# Mutational analysis of a nanobody binder to a nuclease A inhibitor-like protein

The target was the nuclease A inhibitor-like protein from Hymenobacteraceae.

Target sequence: MENTNASAFTNDLLQGLKQHSEGLYYLSETDAPFEVVHFPASQGQEPTNEELTDWAGKEAGEKVETVELRYFFRNMSKETAEMSEEEKAYAVRFQELQLFIEQHLQEAKVYRVGQRRITALVLGKPQTGGFAGLKTNLVET

Starting nanobody sequence: QVQLQESGGGLVQAGGSLRLSCAASGNTFGIYVIGWYRQAPGKEREFVAAISYGGKTHYADSVKGRFTISRDNAKNTVYLQMNSLKPEDTAVYYCASIPLRYWGQGTQVTVSS

Folding the sequences together gives this model.
């Protein structure tokens, strides 16, 4: 009998990331969905800039900026008095996505790769090793 | 991949109560935010209530204090308890994911005066 517990934990994690991000868009000058990503072969404590630029589909030497998870999601997760109750319920989806990431990925943070046309990699460490998370694209001026 | 099925609708006198159920099959919907929407003939579909995975609730102003949304994760079911019903609550009630990706087929609620 083969033990597949590590594969089952990974599949559950990736499915959870997909379910929690399903239908959500990162809002910028362009709205973009999230893609689940998994980099099991990377073994460092932190991703290198070379890894990040490669995973983002960007050229070597592109700018890499690290931001906190709470900062990255700040505009989509907030609830204000002016929002309808339905809009607030949608914002809760982002709050619970962020919570899922924090609970299941160690040291999660956001790597913004590029300028103006940015690929954002939300990455942390699953218990099975490597890095996992979400990828999206955004445009800022 | 998630199928939603509403039940519990029917005909009820004004001032009465009904309890609607939304059951999920396939994957559990305990992770999703689940909402109830309603549509009366000739009117736009409107938001009624929502409950998040963590149990946070939201209600349209028109139903606050009369309707209560809850969930039973063990049964993959979300409930809408509707009290003090009025004829203007007459509609087809749908449960759906938020954002709107998965919908049920709806259950009719008719409130007579």
């Amino acid at each position: 009998m083969e033990n597949t517990n590590a594969s089952a934990f990974t599949n559950d994690l990736l499915q959870g990331l997909k379910q929690h991000s399903e239908g959500l868009y990162y809002l910028s000058e362009t709205d973009a969905p999230f893609e689940v990503v998994h980099f099991p072969a990377s073994q460092g404590q932190e991703p290198t800039n070379e890894e990040l630029t490669d995973w983002a589909g960007k050229e070597a030497g592109e700018k890499v900026e690290t931001v906190e998870l709470r900062y990255f999601f700040r505009n989509m997760s907030k609830e204000t008095a002016e929002m309808s109750e339905e809009e607030k319920a949608y914002a809760v989806r982002f709050q619970e996505l962020q919570l899922f990431i924090e609970q299941h990925l160690q040291e999660a943070k956001v790597y913004r790769v590029g300028q103006r046309r940015i690929t954002a990699l939300v990455l942390g460490k699953p218990q099975t090793g490597g890095f996992a998370g979400l990828k999206t694209n955004l445009v800022e001026t | 991949q998630v199928q939603l099925q509403e039940s519990g609708g029917g005909l009820v006198q004004a001032g009465g109560s009904l309890r609607l159920s939304c059951a999920a099959s396939g994957n559990t919907f305990g992770i999703y935010v689940i909402g109830w929407y309603r549509q009366a003939p000739g009117k736009e579909r409107e938001f009624v209530a929502a409950i998040s995975y963590g149990g946070k609730t939201h209600y349209a102003d028109s139903v606050k204090g009369r309707f209560t949304i809850s969930r039973d994760n063990a049964k993959n079911t979300v409930y809408l308890q509707m009290n003090s019903l009025k004829p203007e609550d007459t509609a087809v009630y749908y449960c759906a994911s938020i954002p709107l990706r998965y919908w049920g087929q709806g259950t009719q609620v008719t409130v007579s005066s």

All structures and binding outcomes described here were computed, the latter from predicted interface scores; none has been measured.

## The three CDR loops

The Y59F, P99V, L100M variant's predicted binding to the target fell far below that of the incumbent, here the starting nanobody. In the incumbent, P99 in CDR3 rested against the target's G23 and Y90, while Y59 in CDR2 and L100 in CDR3 made only slight contact with E85 and E86. The model found no dependable placement for the variant, so its contacts cannot explain the fall, nor can the three mutations be separated. The incumbent was retained.

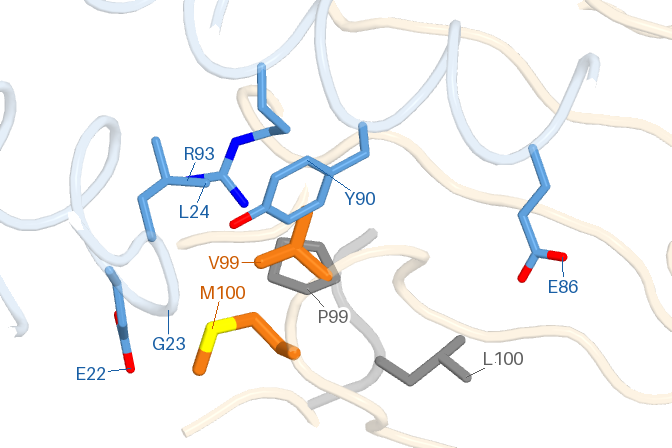
Close-up of P99V and L100M near the target's E22, G23, L24, E86, Y90 and R93, with the old side chains in gray, the new ones in orange and the target's residues in blue. Each close-up shows one of several predicted models, with close polar atoms joined by dashes; a bond that most other predictions lack is treated as absent in the text.

Upon Y32R, S52K and K56Y, the complex with the target was predicted to form far less readily. In the incumbent, Y32 in CDR1 hydrogen-bonded to the target's E22, and in CDR2 S52 hydrogen-bonded to E96 while K56 formed a salt bridge with E79 and lay against V92. Again no reliable pose emerged. K56Y removed a positive charge that had faced an acidic residue, which may have contributed, but the mutations were not tested apart. None was kept.

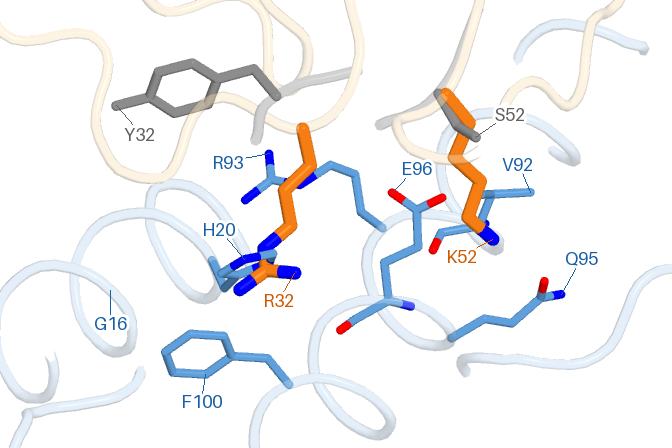
Close-up of S52K and Y32R, with the variant laid onto the earlier design's pose, near the target's G16, H20, V92, R93, Q95, E96 and F100.

## CDR2 position 58 and CDR3 position 99

Checked in silico, H58F looked like a binder upgrade. H58, in CDR2, had sat against the target's E85, K88 and A89; F58 kept those contacts and added V92. The backbone of the neighbouring Y59 also gained a hydrogen bond to E85. A larger, non-polar aromatic ring probably suited the surface offered by A89 and V92. H58F was carried forward, and the new incumbent had F58.

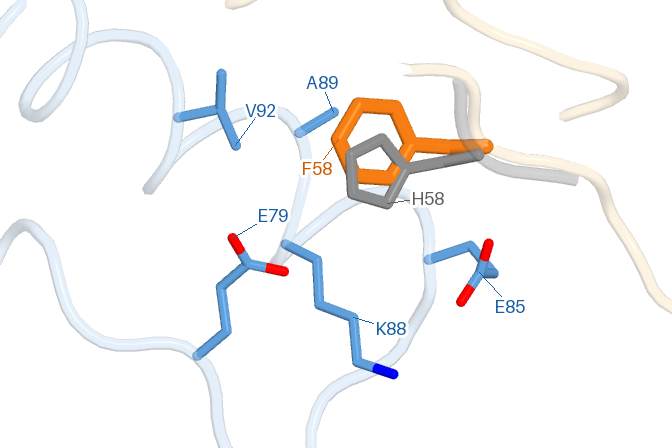
Close-up of H58F near the target's E79, E85, K88, A89 and V92.

The P99R variant's predicted binding to the target was far weaker than the incumbent's. P99 had rested on the target's G23 and Y90; R99 kept only Y90. Nearby in CDR3, I98 lost its contact with A89, although L100 gained one with E22. The likeliest reason is that a long, charged side chain fitted poorly where a compact, non-polar one had been. The incumbent kept P99.

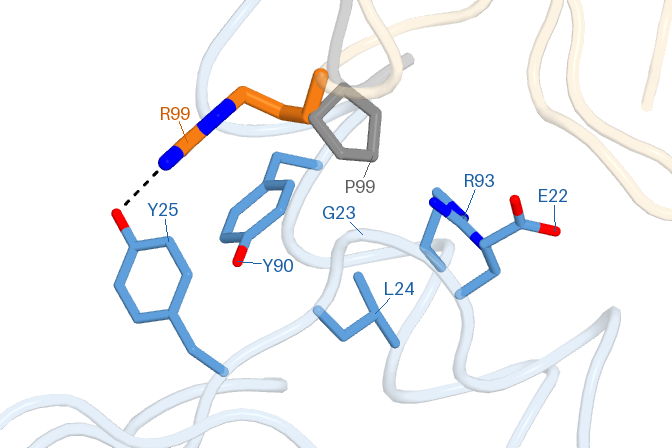
Close-up of P99R near the target's E22, G23, L24, Y25, Y90 and R93.

## CDR1 at Q19, and the middle of CDR2

Upon F29T, the complex with the target was predicted to form about as readily. F29, in CDR1, had lain against the target's Q19. T29 stayed in contact with the same residue and added a hydrogen bond to it. The new polar contact may have offset the loss of the larger aromatic surface. With no clear gain, F29 stayed in the incumbent.

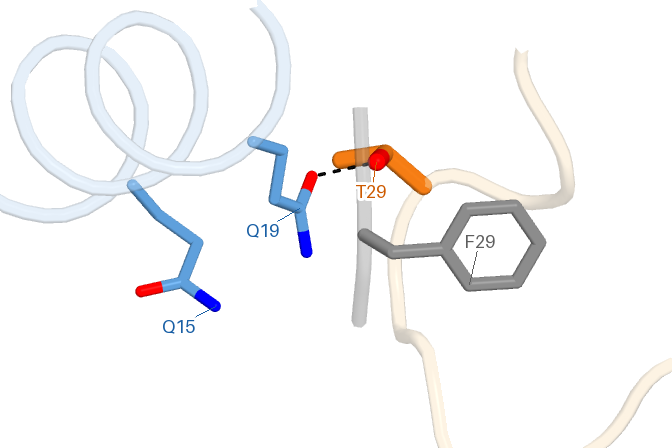
Close-up of F29T near the target's Q15 and Q19.

Checked in silico, the combination of G54L, K56R and L100R looked like a binder upgrade. In CDR2, L54 preserved the backbone hydrogen bond to the target's E96 and added side-chain contact with it, while R56 preserved both the salt bridge with E79 and the contact with V92. In CDR3, L100 had made no lasting contact, whereas R100 formed a salt bridge with E86. That added charge pairing may have helped, though the mutations' shares are unknown. All three entered the incumbent.

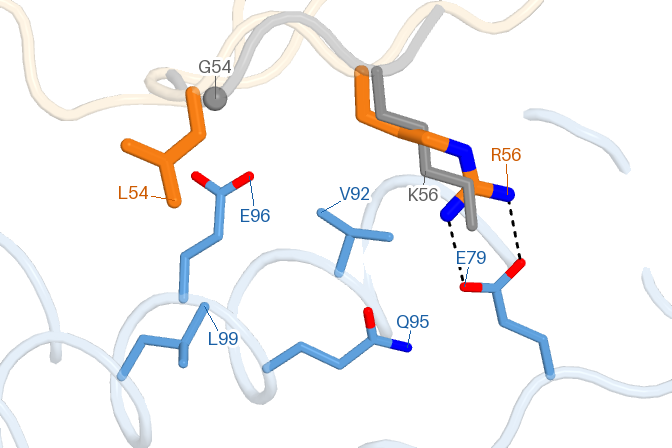
Close-up of K56R and G54L near the target's E79, V92, Q95, E96 and L99.

## Position 58 and its surroundings

The I31L, F58Y, R101Y variant's predicted binding to the target was weaker than the incumbent's. L31 in CDR1 gained contact with the target's H20. Y58 kept all the contacts of F58 and added E79, to which it also hydrogen-bonded, and S52 newly touched V92. In CDR3, however, R101 had formed a salt bridge with E22, and Y101 merely lay against that residue. Losing this charge pair could account for the drop, but the combination leaves that open. The incumbent was unchanged.

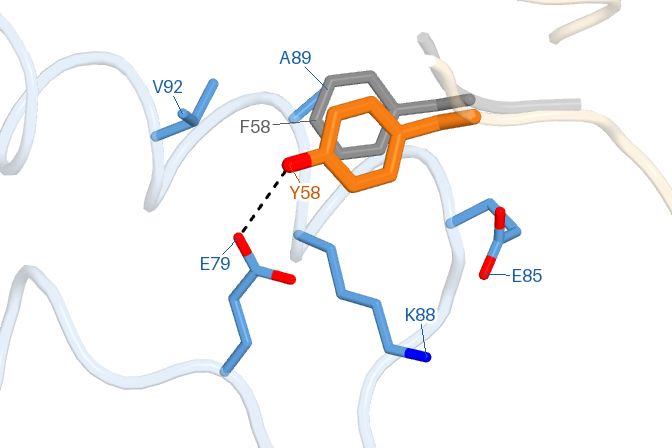
Close-up of F58Y near the target's E79, E85, K88, A89 and V92.

Upon F58Y, Y59R and I98E, the complex with the target was predicted to form far less readily. In the incumbent, F58 lay across the target's E85, K88, A89 and V92, and the backbone of Y59 hydrogen-bonded to E85. I98, in CDR3, covered A89 and Y90, and its backbone hydrogen-bonded to R93. The variant had no trustworthy pose to compare. Putting an acidic side chain where a non-polar one had met A89 and Y90 was a plausible cause, but not an isolated one. All three mutations were dropped.

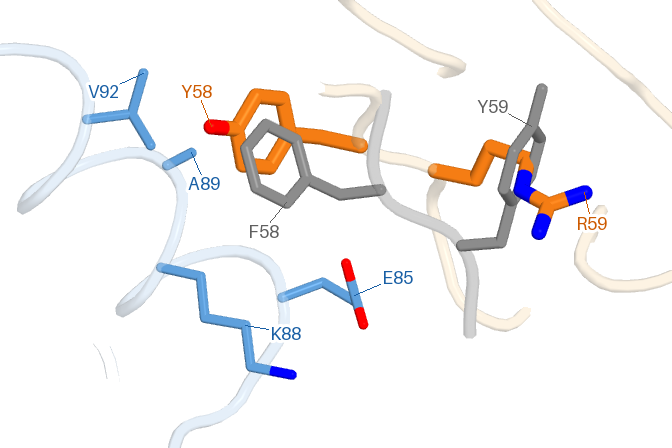
Close-up of F58Y and Y59R near the target's E85, K88, A89 and V92.

Checked in silico, Y59H looked like a wash. Position 59, at the end of CDR2, met the target's E85 through a backbone hydrogen bond, and H59 made the same bond. Because the recorded contact did not involve the side chain, a change of side chain would be expected to matter little. The incumbent kept Y59.

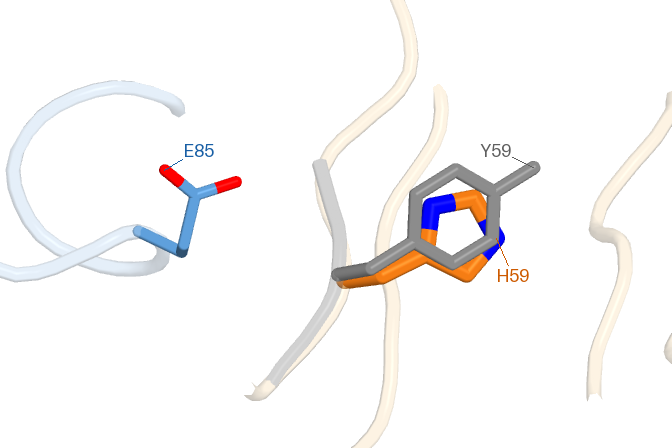
Close-up of Y59H near the target's E85.

The S52G, F58I, R101K variant's predicted binding to the target was weaker than the incumbent's. G52 lost the hydrogen bond to the target's E96, I58 lost contact with V92, and K101 held no steady contact where R101 had paired with E22. The backbone bond from Y59 to E85 also disappeared, and the binder's D61 came near E85, an unfavourable meeting of like charges. New contacts from V33 to V92 and from R100 to E86 did not compensate. The loss of polar and charged contacts probably mattered, without singling out one mutation. The incumbent stood.

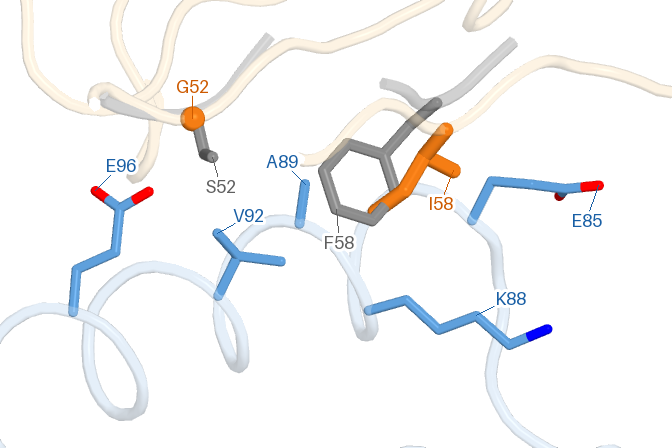
Close-up of F58I and S52G near the target's E85, K88, A89, V92 and E96.

## CDR1 together with CDR2 and CDR3

Upon T28S, Y32F and I98Q, the complex with the target was predicted to form less readily. In CDR1, S28 lost a slight contact with the target's Q19, while F32 lay more firmly against Q19 and R93 than Y32 had. In CDR3, Q98 kept the backbone hydrogen bond to R93 but lost the contacts of I98 with A89 and Y90. Replacing a non-polar side chain with a polar one there may have been costly, though the mutations came together. The incumbent was retained.

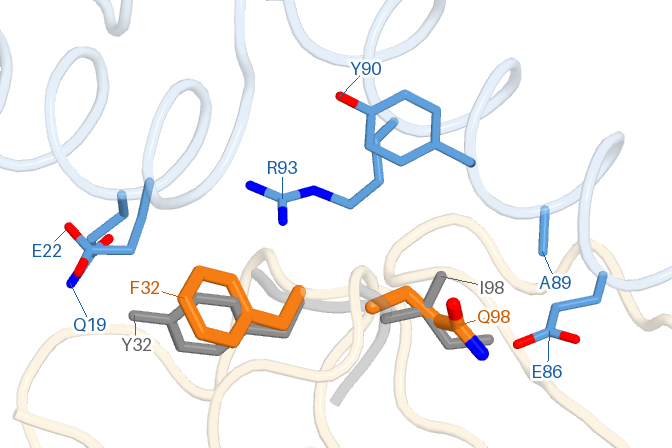
Close-up of I98Q and Y32F near the target's Q19, E22, E86, A89, Y90 and R93.

Checked in silico, the combination of F29L, R56Y and R100Y looked like a binder downgrade. F29 had touched the target's Q15 and Q19; L29 touched neither steadily. R56 lost its salt bridge with E79, leaving Y56 only grazing V92 and E96. R100 lost its salt bridge with E86, and Y100 lay against G23 instead. I98 also lost A89. Giving up two positive charges opposite acidic residues was a likely factor, but F29L could not be excluded. None was adopted.

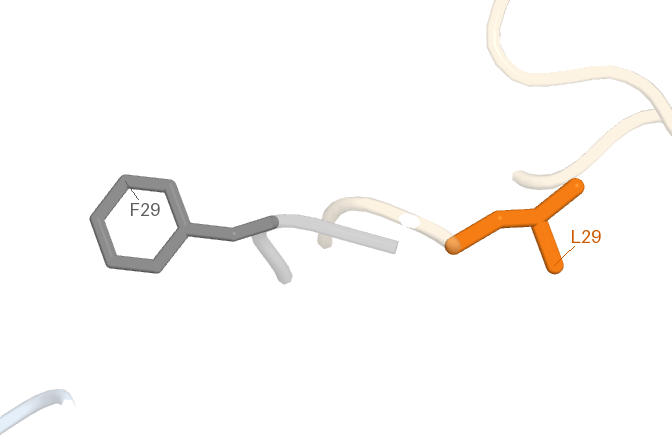
Close-up of F29L, with the old binder laid onto the new pose and no target residue close enough to be drawn.

## The length of CDR2

The Y53R, L54Q, R56N variant's predicted binding to the target was weaker than the incumbent's. R53 and Q54 both preserved the backbone hydrogen bonds to the target's E96, and Q54 still lay against that residue. N56, by contrast, lost the salt bridge with E79 and kept only a faint contact with V92. The shorter, uncharged side chain was therefore the most visible loss, although the other two mutations may have contributed. The incumbent was unchanged.

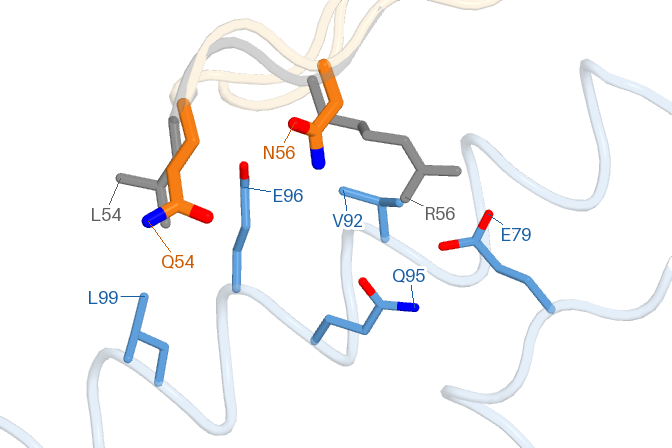
Close-up of L54Q and R56N near the target's E79, V92, Q95, E96 and L99.

Upon Y59E, the complex with the target was predicted to form about as readily. The backbone hydrogen bond to the target's E85 was lost, and E59 made only marginal contact with that residue. Two acidic side chains would not be expected to attract each other, so the contacts do not explain why the mutation cost so little. Y59 remained in the incumbent.

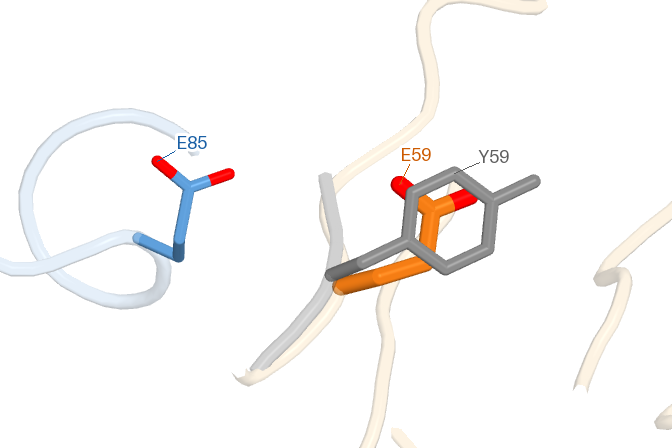
Close-up of Y59E near the target's E85.

Checked in silico, the combination of T28Q, R56Y and F58L looked like a severe binder downgrade. The incumbent's T28 only brushed the target's Q19, but R56 paired with E79 and touched V92, and F58 covered E85, K88, A89 and V92. No credible pose was obtained for the variant. Losing both the charge at 56 and the aromatic ring at 58 could explain the fall, though neither was tested alone here. The mutations were discarded.

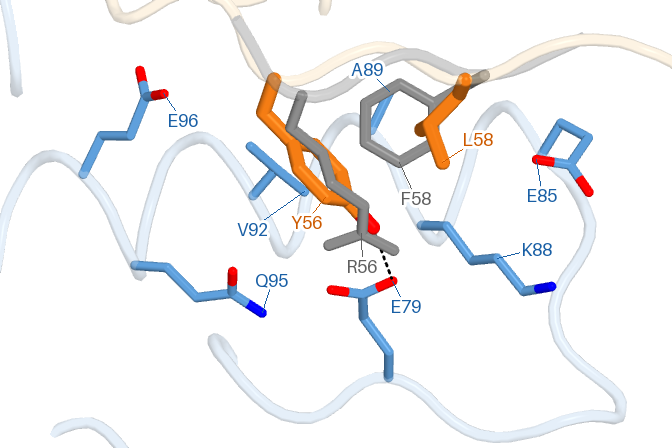
Close-up of F58L and R56Y near the target's E79, E85, K88, A89, V92, Q95 and E96.

## CDR1 positions 31 and 33, and CDR2 position 53

The I31L variant's predicted binding to the target matched the incumbent's closely. Neither I31 nor L31, in CDR1, held a steady contact with the target, and the two side chains are alike in size and polarity, so little change would be expected. The result also made I31L a less likely cause of the earlier drop seen alongside F58Y and R101Y. I31 was kept.

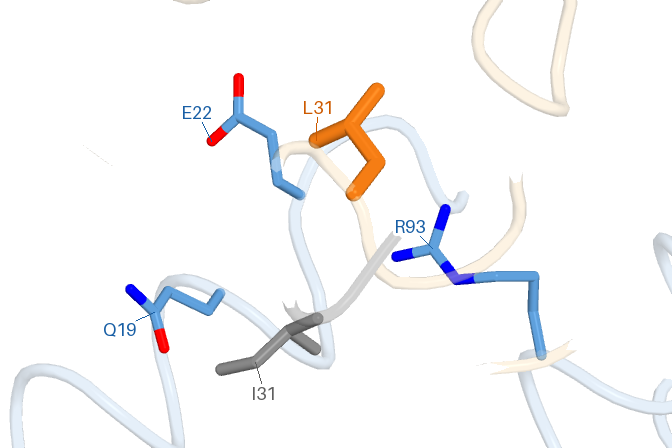
Close-up of I31L, with the old binder laid onto the new pose, near the target's Q19, E22 and R93.

Upon V33A and Y53E, the complex with the target was predicted to form more readily. In CDR1, the smaller A33 kept the contact of V33 with the target's R93. In CDR2, E53 kept the backbone hydrogen bond to E96, and its side chain hydrogen-bonded to H20 and lay against it. It also came near E96, a like charge. The polar contact with H20 may have outweighed that repulsion, but the pair did not show which mutation helped. Both joined the incumbent.

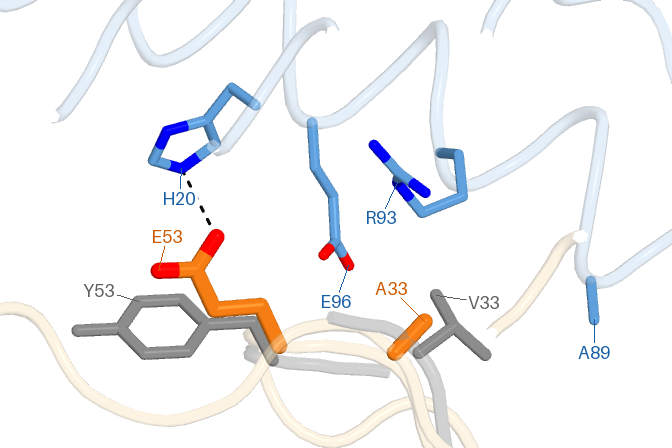
Close-up of Y53E and V33A near the target's H20, A89, R93 and E96.

Checked in silico, E53Y, which restored the earlier residue while leaving A33 in place, looked like a wash. Y53 lost the contacts with the target's H20 but kept the backbone hydrogen bond to E96, and the nearby like charge was gone. These effects may have cancelled. The result hinted that V33A accounted for much of the preceding gain. The incumbent kept E53.

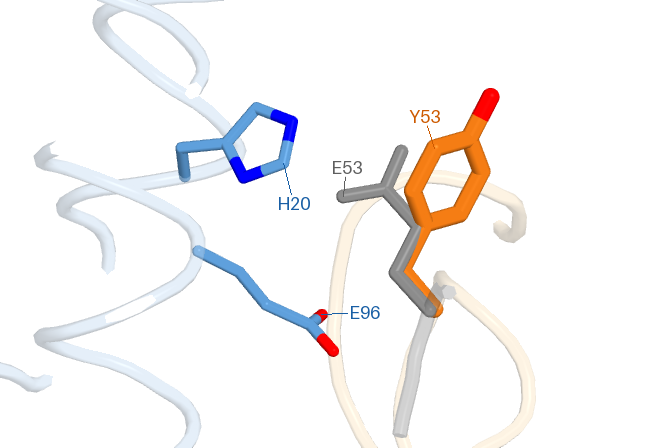
Close-up of E53Y near the target's H20 and E96.

The best design overall was therefore the incumbent carrying H58F, G54L, K56R, L100R, V33A and Y53E. It was predicted to bind far better than the starting nanobody, with a confidently modelled interface.

Best design sequence: QVQLQESGGGLVQAGGSLRLSCAASGNTFGIYAIGWYRQAPGKEREFVAAISELGRTFYADSVKGRFTISRDNAKNTVYLQMNSLKPEDTAVYYCASIPRRYWGQGTQVTVSS

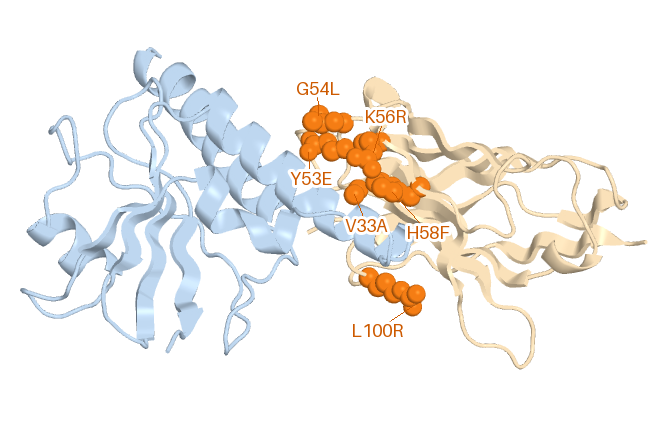
The whole final complex, with the target in pale blue, the binder in pale orange and the side chains that differ from the start as orange spheres.

## What this target wants from a binder

The predictions favored positive side chains opposite the target's acidic residues: R56 facing E79, R100 facing E86 and R101 facing E22. Every variant that removed the charge at 56 ranked lower, as did those that changed R100 or R101, but always in company with other mutations. Even lysine at 101, which kept the charge, lost the contact.

Between these charges, the predictions favored non-polar surface. Phenylalanine at 58 was the clearest case, improving on histidine by itself; tyrosine, isoleucine and leucine appeared only in weaker combinations. P99 was best left alone, since arginine there was strongly unfavorable by itself. I98 also seemed worth keeping non-polar, although glutamate and glutamine were tested only alongside other changes.

Other positions were more forgiving. Position 59 accepted histidine or glutamate, 31 accepted leucine, 29 accepted threonine, and 53 accepted glutamate or tyrosine, all with little predicted change. A small residue at 33 looked favorable, if less certainly. S52, with its hydrogen bond to E96, was reasonable to retain, but its own contribution was never isolated. The main things to avoid, on these predictions, are bulk and charge at 99 and the loss of positive charge facing E79, E86 and E22.